Side-chain changes in a nanobody against a DUF4926 protein

The target was a DUF4926 domain-containing protein from Mycolicibacterium.

Target sequence: MKASVNDSVELVVDVPGETQPWQIPKGTRGVVVEVFQHPVEGYAVDVSLPDASSSTEFRYDNVMLEPDQFIVVRSA

Starting nanobody, numbered sequentially along the chain: QLQLVESGGGLVQAGGSMRLSCAASGSSSNYFMGWHRQAPGKQRELVAAILVRNTFYDDSVKGRFTISRDNTKNTVYLQMNSLKVEDTAVYYCARFRFFSGDPIYWGQGTQVTVSS

The predicted pose of the binder on its target:
Amino acid sequence: MKASVNDSVELVVDVPGETQPWQIPKGTRGVVVEVFQHPVEGYAVDVSLPDASSSTEFRYDNVMLEPDQFIVVRSA
Amino acid sequence: QLQLVESGGGLVQAGGSMRLSCAASGSSSNYFMGWHRQAPGKQRELVAAILVRNTFYDDSVKGRFTISRDNTKNTVYLQMNSLKVEDTAVYYCARFRFFSGDPIYWGQGTQVTVSS
């Protein structure tokens, strides 16, 4: 497994979010919240993005990733 | 509401080929997409799955079946080659995340019948 739950990761490609035309850009940081080995290696990652219109200045999403879509930036 | 619509099933002779399609009416890009099949009197079983580019195949279909997806059409395909009588089943498209608590969304199913 490339990463574990609670690892901090950074996207190395753009990733589609849940709604079109929503995209999560390359460079976005997130935290691994779930790890899957079956049917293939996959990672559920909570990400935050800057959003000046939001009360917290961030918006949040959860995305499913393959190992080659991110790098680990801090192991928990 | 998400709908999954399978097409491409039918009757084919053993040794033949068939391509199934599954069009999704909603977002499928953050989920596993896959094909399950159910033969008469058997449990529904996962045949092939894809997340982004990485694929899974049941051992019974490796080398004969290929799953792919076209995100611009929101469609998943199953190319089935070298078909055998034992491949006869109803094939269901699914969108899922195992062990996440999300519900599995199923298509209506398409019959594939392989004659000897």
């Amino acid at each position: 497994m490339k990463a574990s739950v609670n690892d901090s990761v950074e996207l190395v490609v753009d990733v589609p979010g849940e709604t079109q035309p929503w995209q999560i850009p390359k460079g976005t940081r997130g935290v691994v919240v779930e790890v899957f080995q079956h049917p293939v290696e996959g990672y559920a990652v909570d990400v935050s993005l800057p959003d000046a219109s939001s009360s917290t200045e961030f918006r949040y999403d959860n995305v499913m990733l393959e190992p080659d879509q991110f790098i680990v930036v801090r192991s928990a | 509401q998400l709908q999954l619509v399978e097409s491409g099933g039918g009757l084919v002779q053993a040794g033949g080929s068939m391509r199934l399609s599954c069009a999704a009416s909603g977002s499928s890009s953050n989920y596993f997409m896959g094909w399950h099949r159910q033969a008469p009197g058997k449990q529904r079983e996962l045949v092939a799955a894809i997340l982004v580019r990485n694929t899974f195949y049941d051992d019974s279909v490796k080398g004969r079946f290929t799953i792919s997806r076209d995100n611009t059409k929101n469609t998943v395909y199953l190319q089935m080659n070298s078909l055998k009588v034992e491949d006869t089943a109803v094939y269901y498209c699914a969108r899922f995340r195992f062990f996440s608590g999300d519900p599995i969304y199923w298509g209506q199913g398409t019959q594939v019948t392989v004659s000897s």

All structures and changes in binding described here were computed, not measured.

Carrying L51N, the binder formed a far weaker predicted interaction than its parent, the starting design. In CDR2, L51 had rested against target M64 and E66, whereas the variant could not be placed reliably on the target. Asparagine is close to leucine in size but polar, and probably made a poor partner for the methionine.

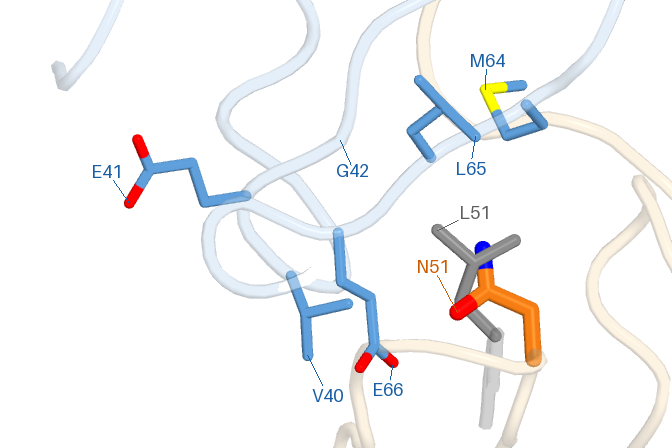
L51N overlaid on the parent's pose, with the old side chain gray, the new one orange, and target V40, E41, G42, M64, L65 and E66 blue. Dashes in these pictures mark polar contacts in a single prediction; only those that persist from model to model count as bonds in the text.

The V52L/F99M variant showed greatly reduced predicted binding. V52 in CDR2 had packed against target E66 and made a backbone hydrogen bond to it, while F99 in CDR3 only grazed target E34. No dependable structure emerged, and the loss could not be assigned to either change.

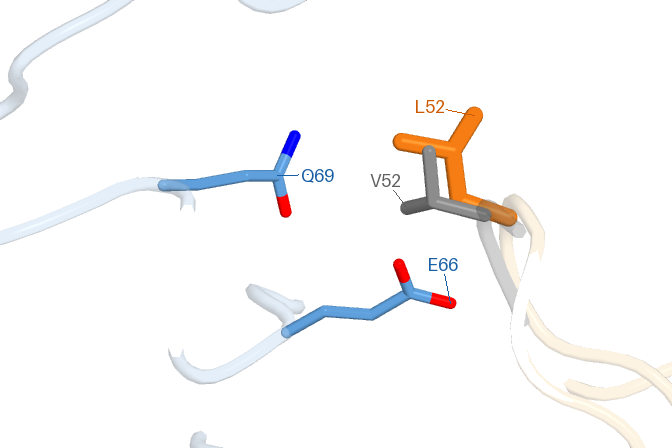
V52L beside target E66 and Q69.

In this binder, L51Y/N54S sharply reduced predicted binding. N54 had lain against target V40 and E66, with a backbone hydrogen bond to the latter, and the variant had no clear binding mode. Tyrosine may have crowded the space of L51, or serine may have been too short to replace N54.

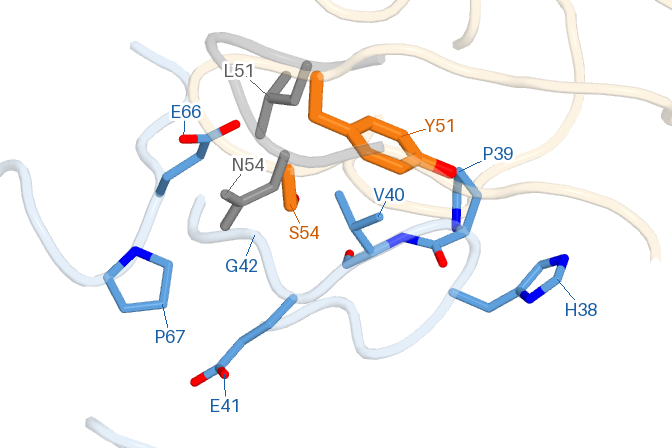
L51Y/N54S overlaid on the parent's pose, near target H38 to G42, E66 and P67.

With V52T, the modelled interaction was much weaker than the parent's, and the binder's position became uncertain. Threonine keeps the branched shape of valine but exchanges a methyl for a hydroxyl. This suggested that the side chain lying against target E66 needed to be nonpolar, since the stem of a glutamate offers hydrocarbon surface despite its charged tip.

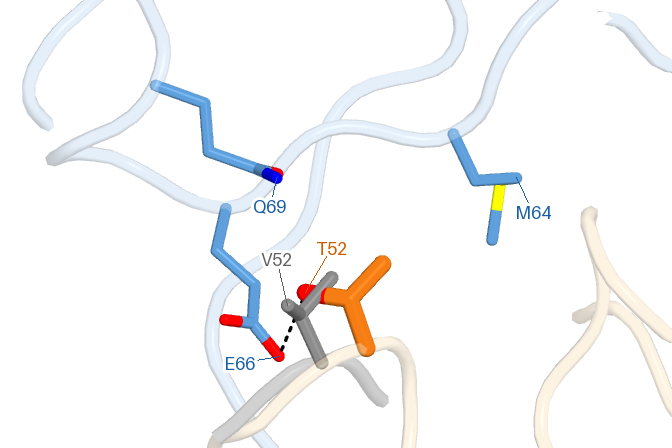
V52T with target M64, E66 and Q69.

The R53E variant showed far poorer computed binding. R53 in CDR2 had formed a salt bridge with target D68 and a backbone hydrogen bond to E66. No reliable complex was obtained, plausibly because the reversed charge replaced an attraction with repulsion from both acidic residues.

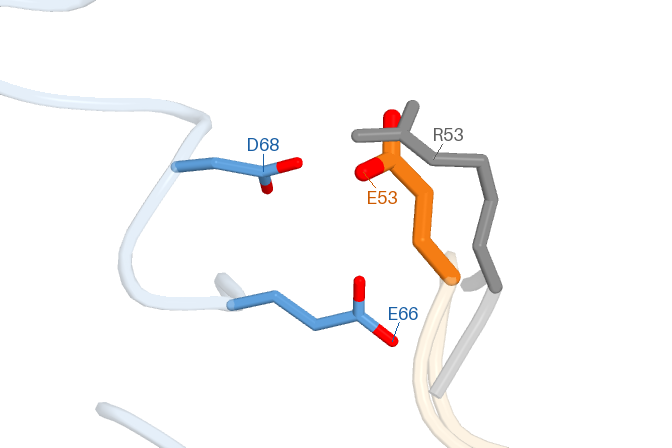
R53E overlaid on the parent's pose, beside target E66 and D68.

L51I severely reduced predicted binding and left no trustworthy pose. Isoleucine is hydrophobic like leucine but branches nearer the backbone, so the fit against target M64 and E66 appeared to depend on shape as well as on nonpolar character.

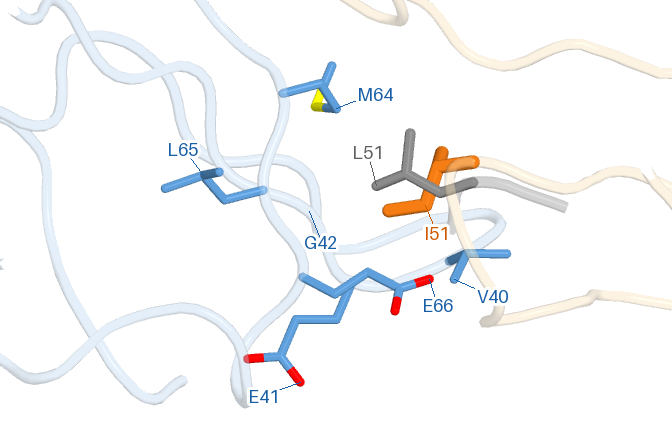
L51I among target V40, E41, G42, M64, L65 and E66.

Carrying N30V, the binder was predicted to hold the target far more weakly than the parent did. N30 in CDR1 had only brushed target P16 to E18 and N62 to M64, yet the variant found no settled position. Such light contacts did not explain so large a loss, although valine would be unable to form the amide's hydrogen bonds.

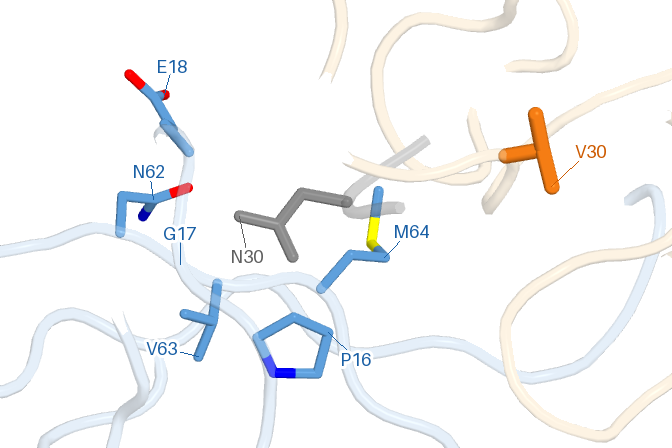
N30V overlaid on the parent's pose, with target P16 to E18 and N62 to M64.

The S100I variant showed essentially unchanged predicted binding and was not kept. S100 in CDR3 had leaned on target F36, whereas isoleucine merely skimmed target E34. Binder F32 picked up contact with F36, perhaps offsetting what was lost.

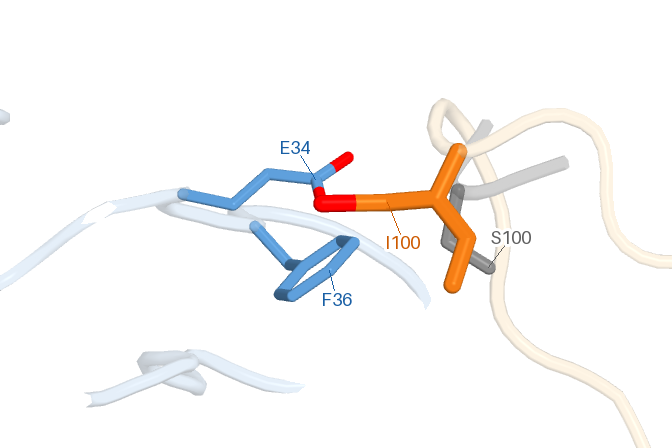
S100I near target E34 and F36.

In this binder, F98A boosted predicted binding, and the variant became the parent. The CDR3 phenylalanine had packed against target H38 and P39; alanine met target F36 instead, and binder N30 gained a hydrogen bond to the backbone of target M64. Removing the ring may have let the binder settle more favorably, a reminder that a side chain in contact is not necessarily helping.

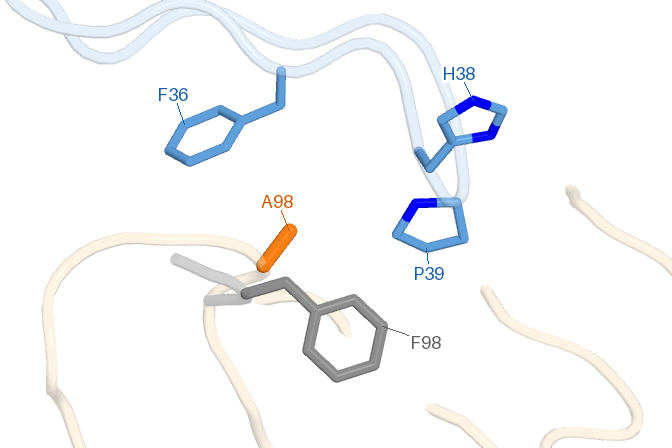
F98A with target F36, H38 and P39.

With F32W added, the computed interaction was far weaker than that of the new parent. F32 in CDR1 had covered a hydrophobic patch formed by target P39, V40 and M64. The variant could not be positioned with confidence, and the larger indole probably did not fit the space that suited a phenyl ring.

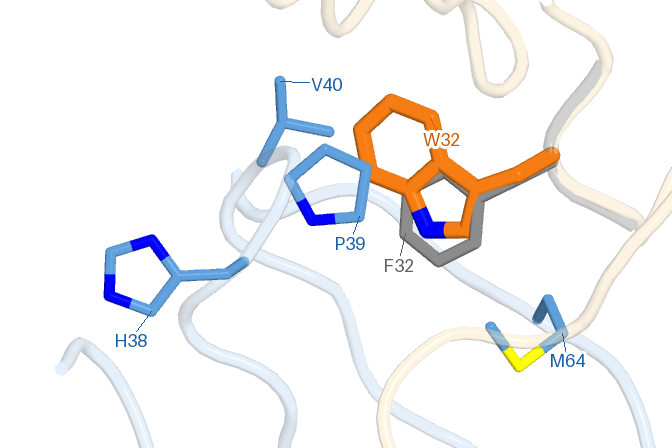
F32W overlaid on the parent's pose, with target H38, P39, V40 and M64.

The V52I/F96L variant showed greatly reduced binding in the prediction. I52 kept the contacts with target E66 and reached L65, but L96 in CDR3 scarcely met target P39, against which F96 had packed. Binder F32 and L51 gained packing, while N30 lost its contact with target V63 and its bond to M64, and N54 left target V40. Aromatic rings stack well on proline, so losing F96 may have mattered, but that change was not tested alone.

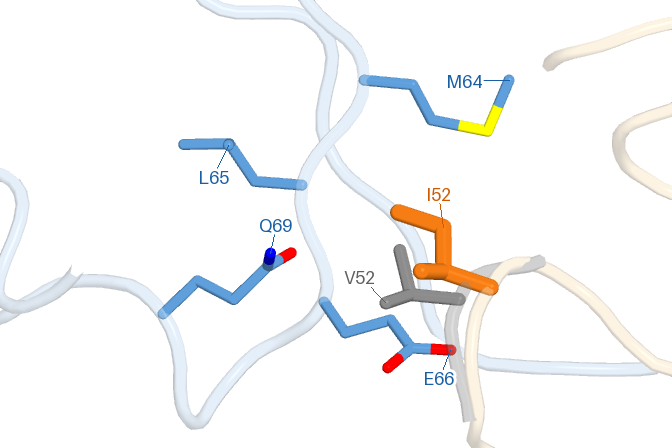
V52I with target M64, L65, E66 and Q69.

F32N cut predicted binding steeply, leaving no well-defined complex. A small polar amide would cover target P39, V40 and M64 poorly. Taken with F32W, the result suggested that this patch required a nonpolar partner of about phenylalanine's size.

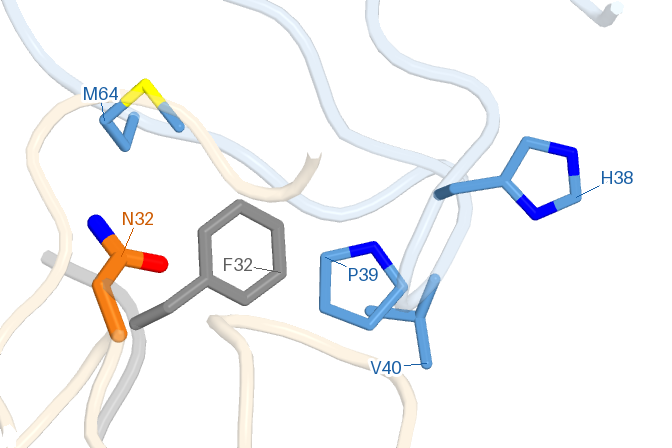
F32N overlaid on the parent's pose, near target H38, P39, V40 and M64.

Carrying F99V, the binder formed a stronger predicted interaction than the parent, and the change was kept alongside F98A. In the parent, F99 had packed only against target F36; valine lay against E34, F36 and M64. Binder F32 also reached target F36, and S100 gained a backbone hydrogen bond to target E34. The compact side chain seemingly let CDR3 sit closer to the target's strands.

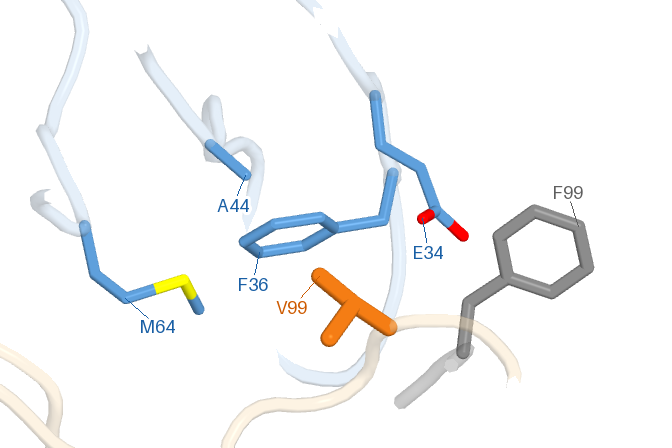
F99V among target E34, F36, A44 and M64.

The V52I variant, this time with no accompanying change, showed reduced predicted binding. Isoleucine preserved the contacts with target E66 and added Q69, but binder V99 lost target M64 and S100 lost its hydrogen bonding to target E34. Extra bulk in CDR2 may have shifted the binder at the expense of CDR3.

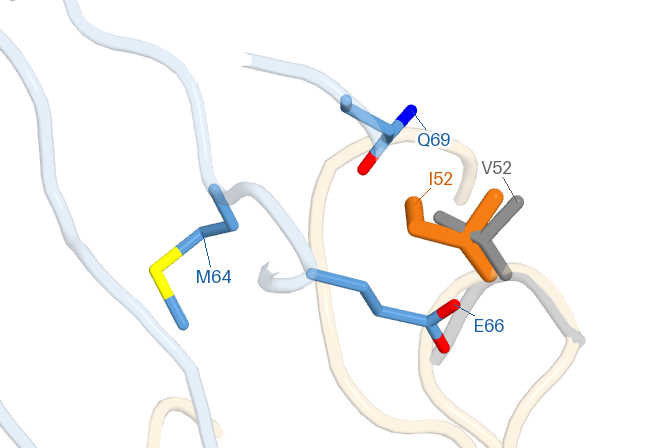
V52I beside target M64, E66 and Q69.

In this binder, N30R strongly reduced modelled binding. N30 had hydrogen-bonded to the backbone of target N62 and M64 and rested on V63. Arginine kept the N62 bond and formed salt bridges with target E18 and D61, but gave up V63 and M64. Binder Y31 also lost its hydrogen bond and packing with E18, and V99 its contact with M64. The new charge pairs apparently could not replace a short amide fitted against the backbone.

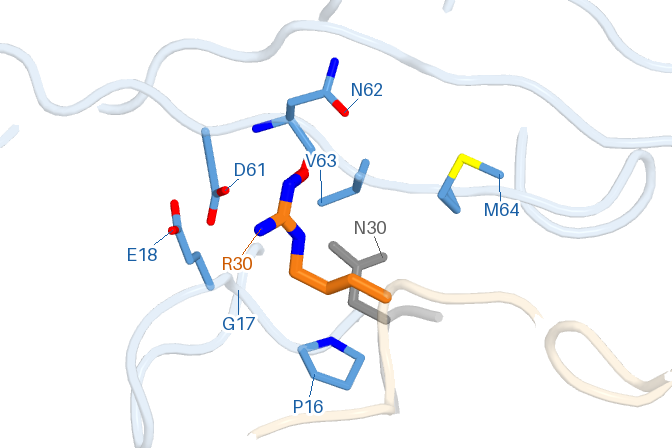
N30R with target P16 to E18 and D61 to M64.

With R53K/F56E, the predicted interaction was weaker than the parent's. Lysine retained the salt bridge to target D68 and the backbone bond to E66, and E56 in CDR2 still touched target P39. Elsewhere, binder V52 gained target Q69, but N54 lost V40, V99 lost M64, and S100 lost its backbone bond to E34. Glutamate may have suited the proline less well than an aromatic ring, though the effects of the two changes were not separated.

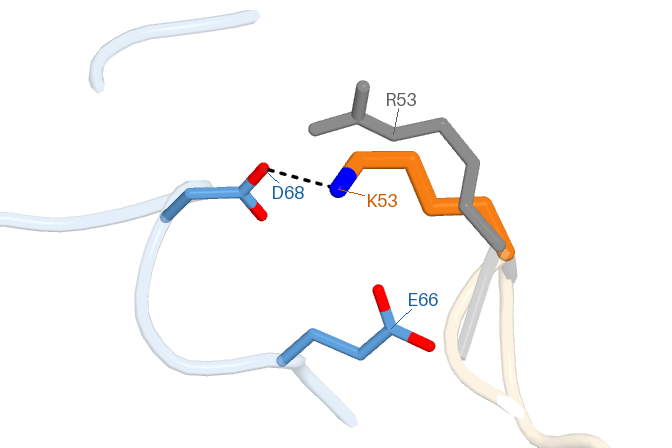
R53K beside target E66 and D68.

The S28I/I104D variant showed greatly improved predicted binding, and both changes were kept. Neither position 28 in CDR1 nor 104 in CDR3 made lasting contact with the target, before or after. Binder N30, however, gained hydrogen bonds to target E18 and the backbone of P16 and G17 while releasing the backbone of N62. A98 lost target F36, and V99 lost target M64. The benefit was presumably indirect, perhaps through loop conformation, and could not be credited to either change alone.

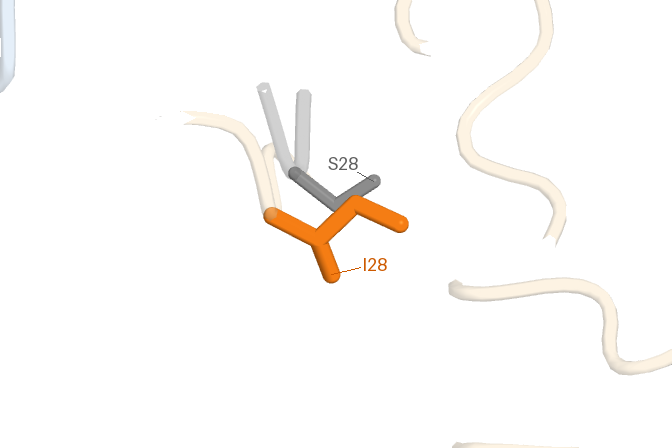
S28I, with no target residue near enough to be drawn.

The best design overall carried S28I/F98A/F99V/I104D. Its interface was modelled with confidence, and it was predicted to bind far better than the starting design.

Final sequence: QLQLVESGGGLVQAGGSMRLSCAASGSISNYFMGWHRQAPGKQRELVAAILVRNTFYDDSVKGRFTISRDNTKNTVYLQMNSLKVEDTAVYYCARFRAVSGDPDYWGQGTQVTVSS

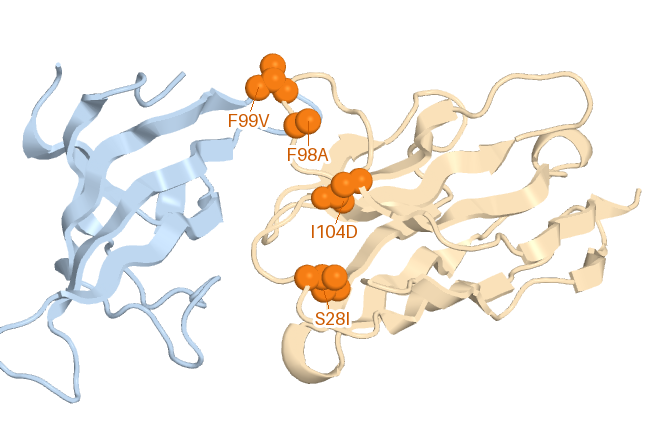
The whole final complex, with the target pale blue, the binder pale orange, and side chains that differ from the start as orange spheres.

The predictions favored a binder with closely fitted nonpolar side chains over target F36, P39, V40 and M64. Phenylalanine at binder position 32 and leucine at 51 carried this patch, with A49, F56 and F96 around the proline. Beside target E66 and D68, they favored a CDR2 that made backbone hydrogen bonds at V52, R53 and N54, with a small nonpolar side chain at 52 and a positive charge at 53. In CDR1, asparagine at 30 linked the target's P16 to E18 loop with the backbone of M64, while Y31 engaged E18. CDR3 fared better with compact residues at 98 and 99, and the pairing of I28 with D104 helped from outside the interface.

The changes to avoid, on these predictions, were a bulkier or polar residue at binder position 32 or 52, a polar or differently branched one at 51, an acid at 53, and valine or arginine at 30. Replacing N54, F56 or F96 was also disfavored, though only in combination with other changes. Additional contacts, even salt bridges, did not improve predicted binding when they came with a poorer fit elsewhere.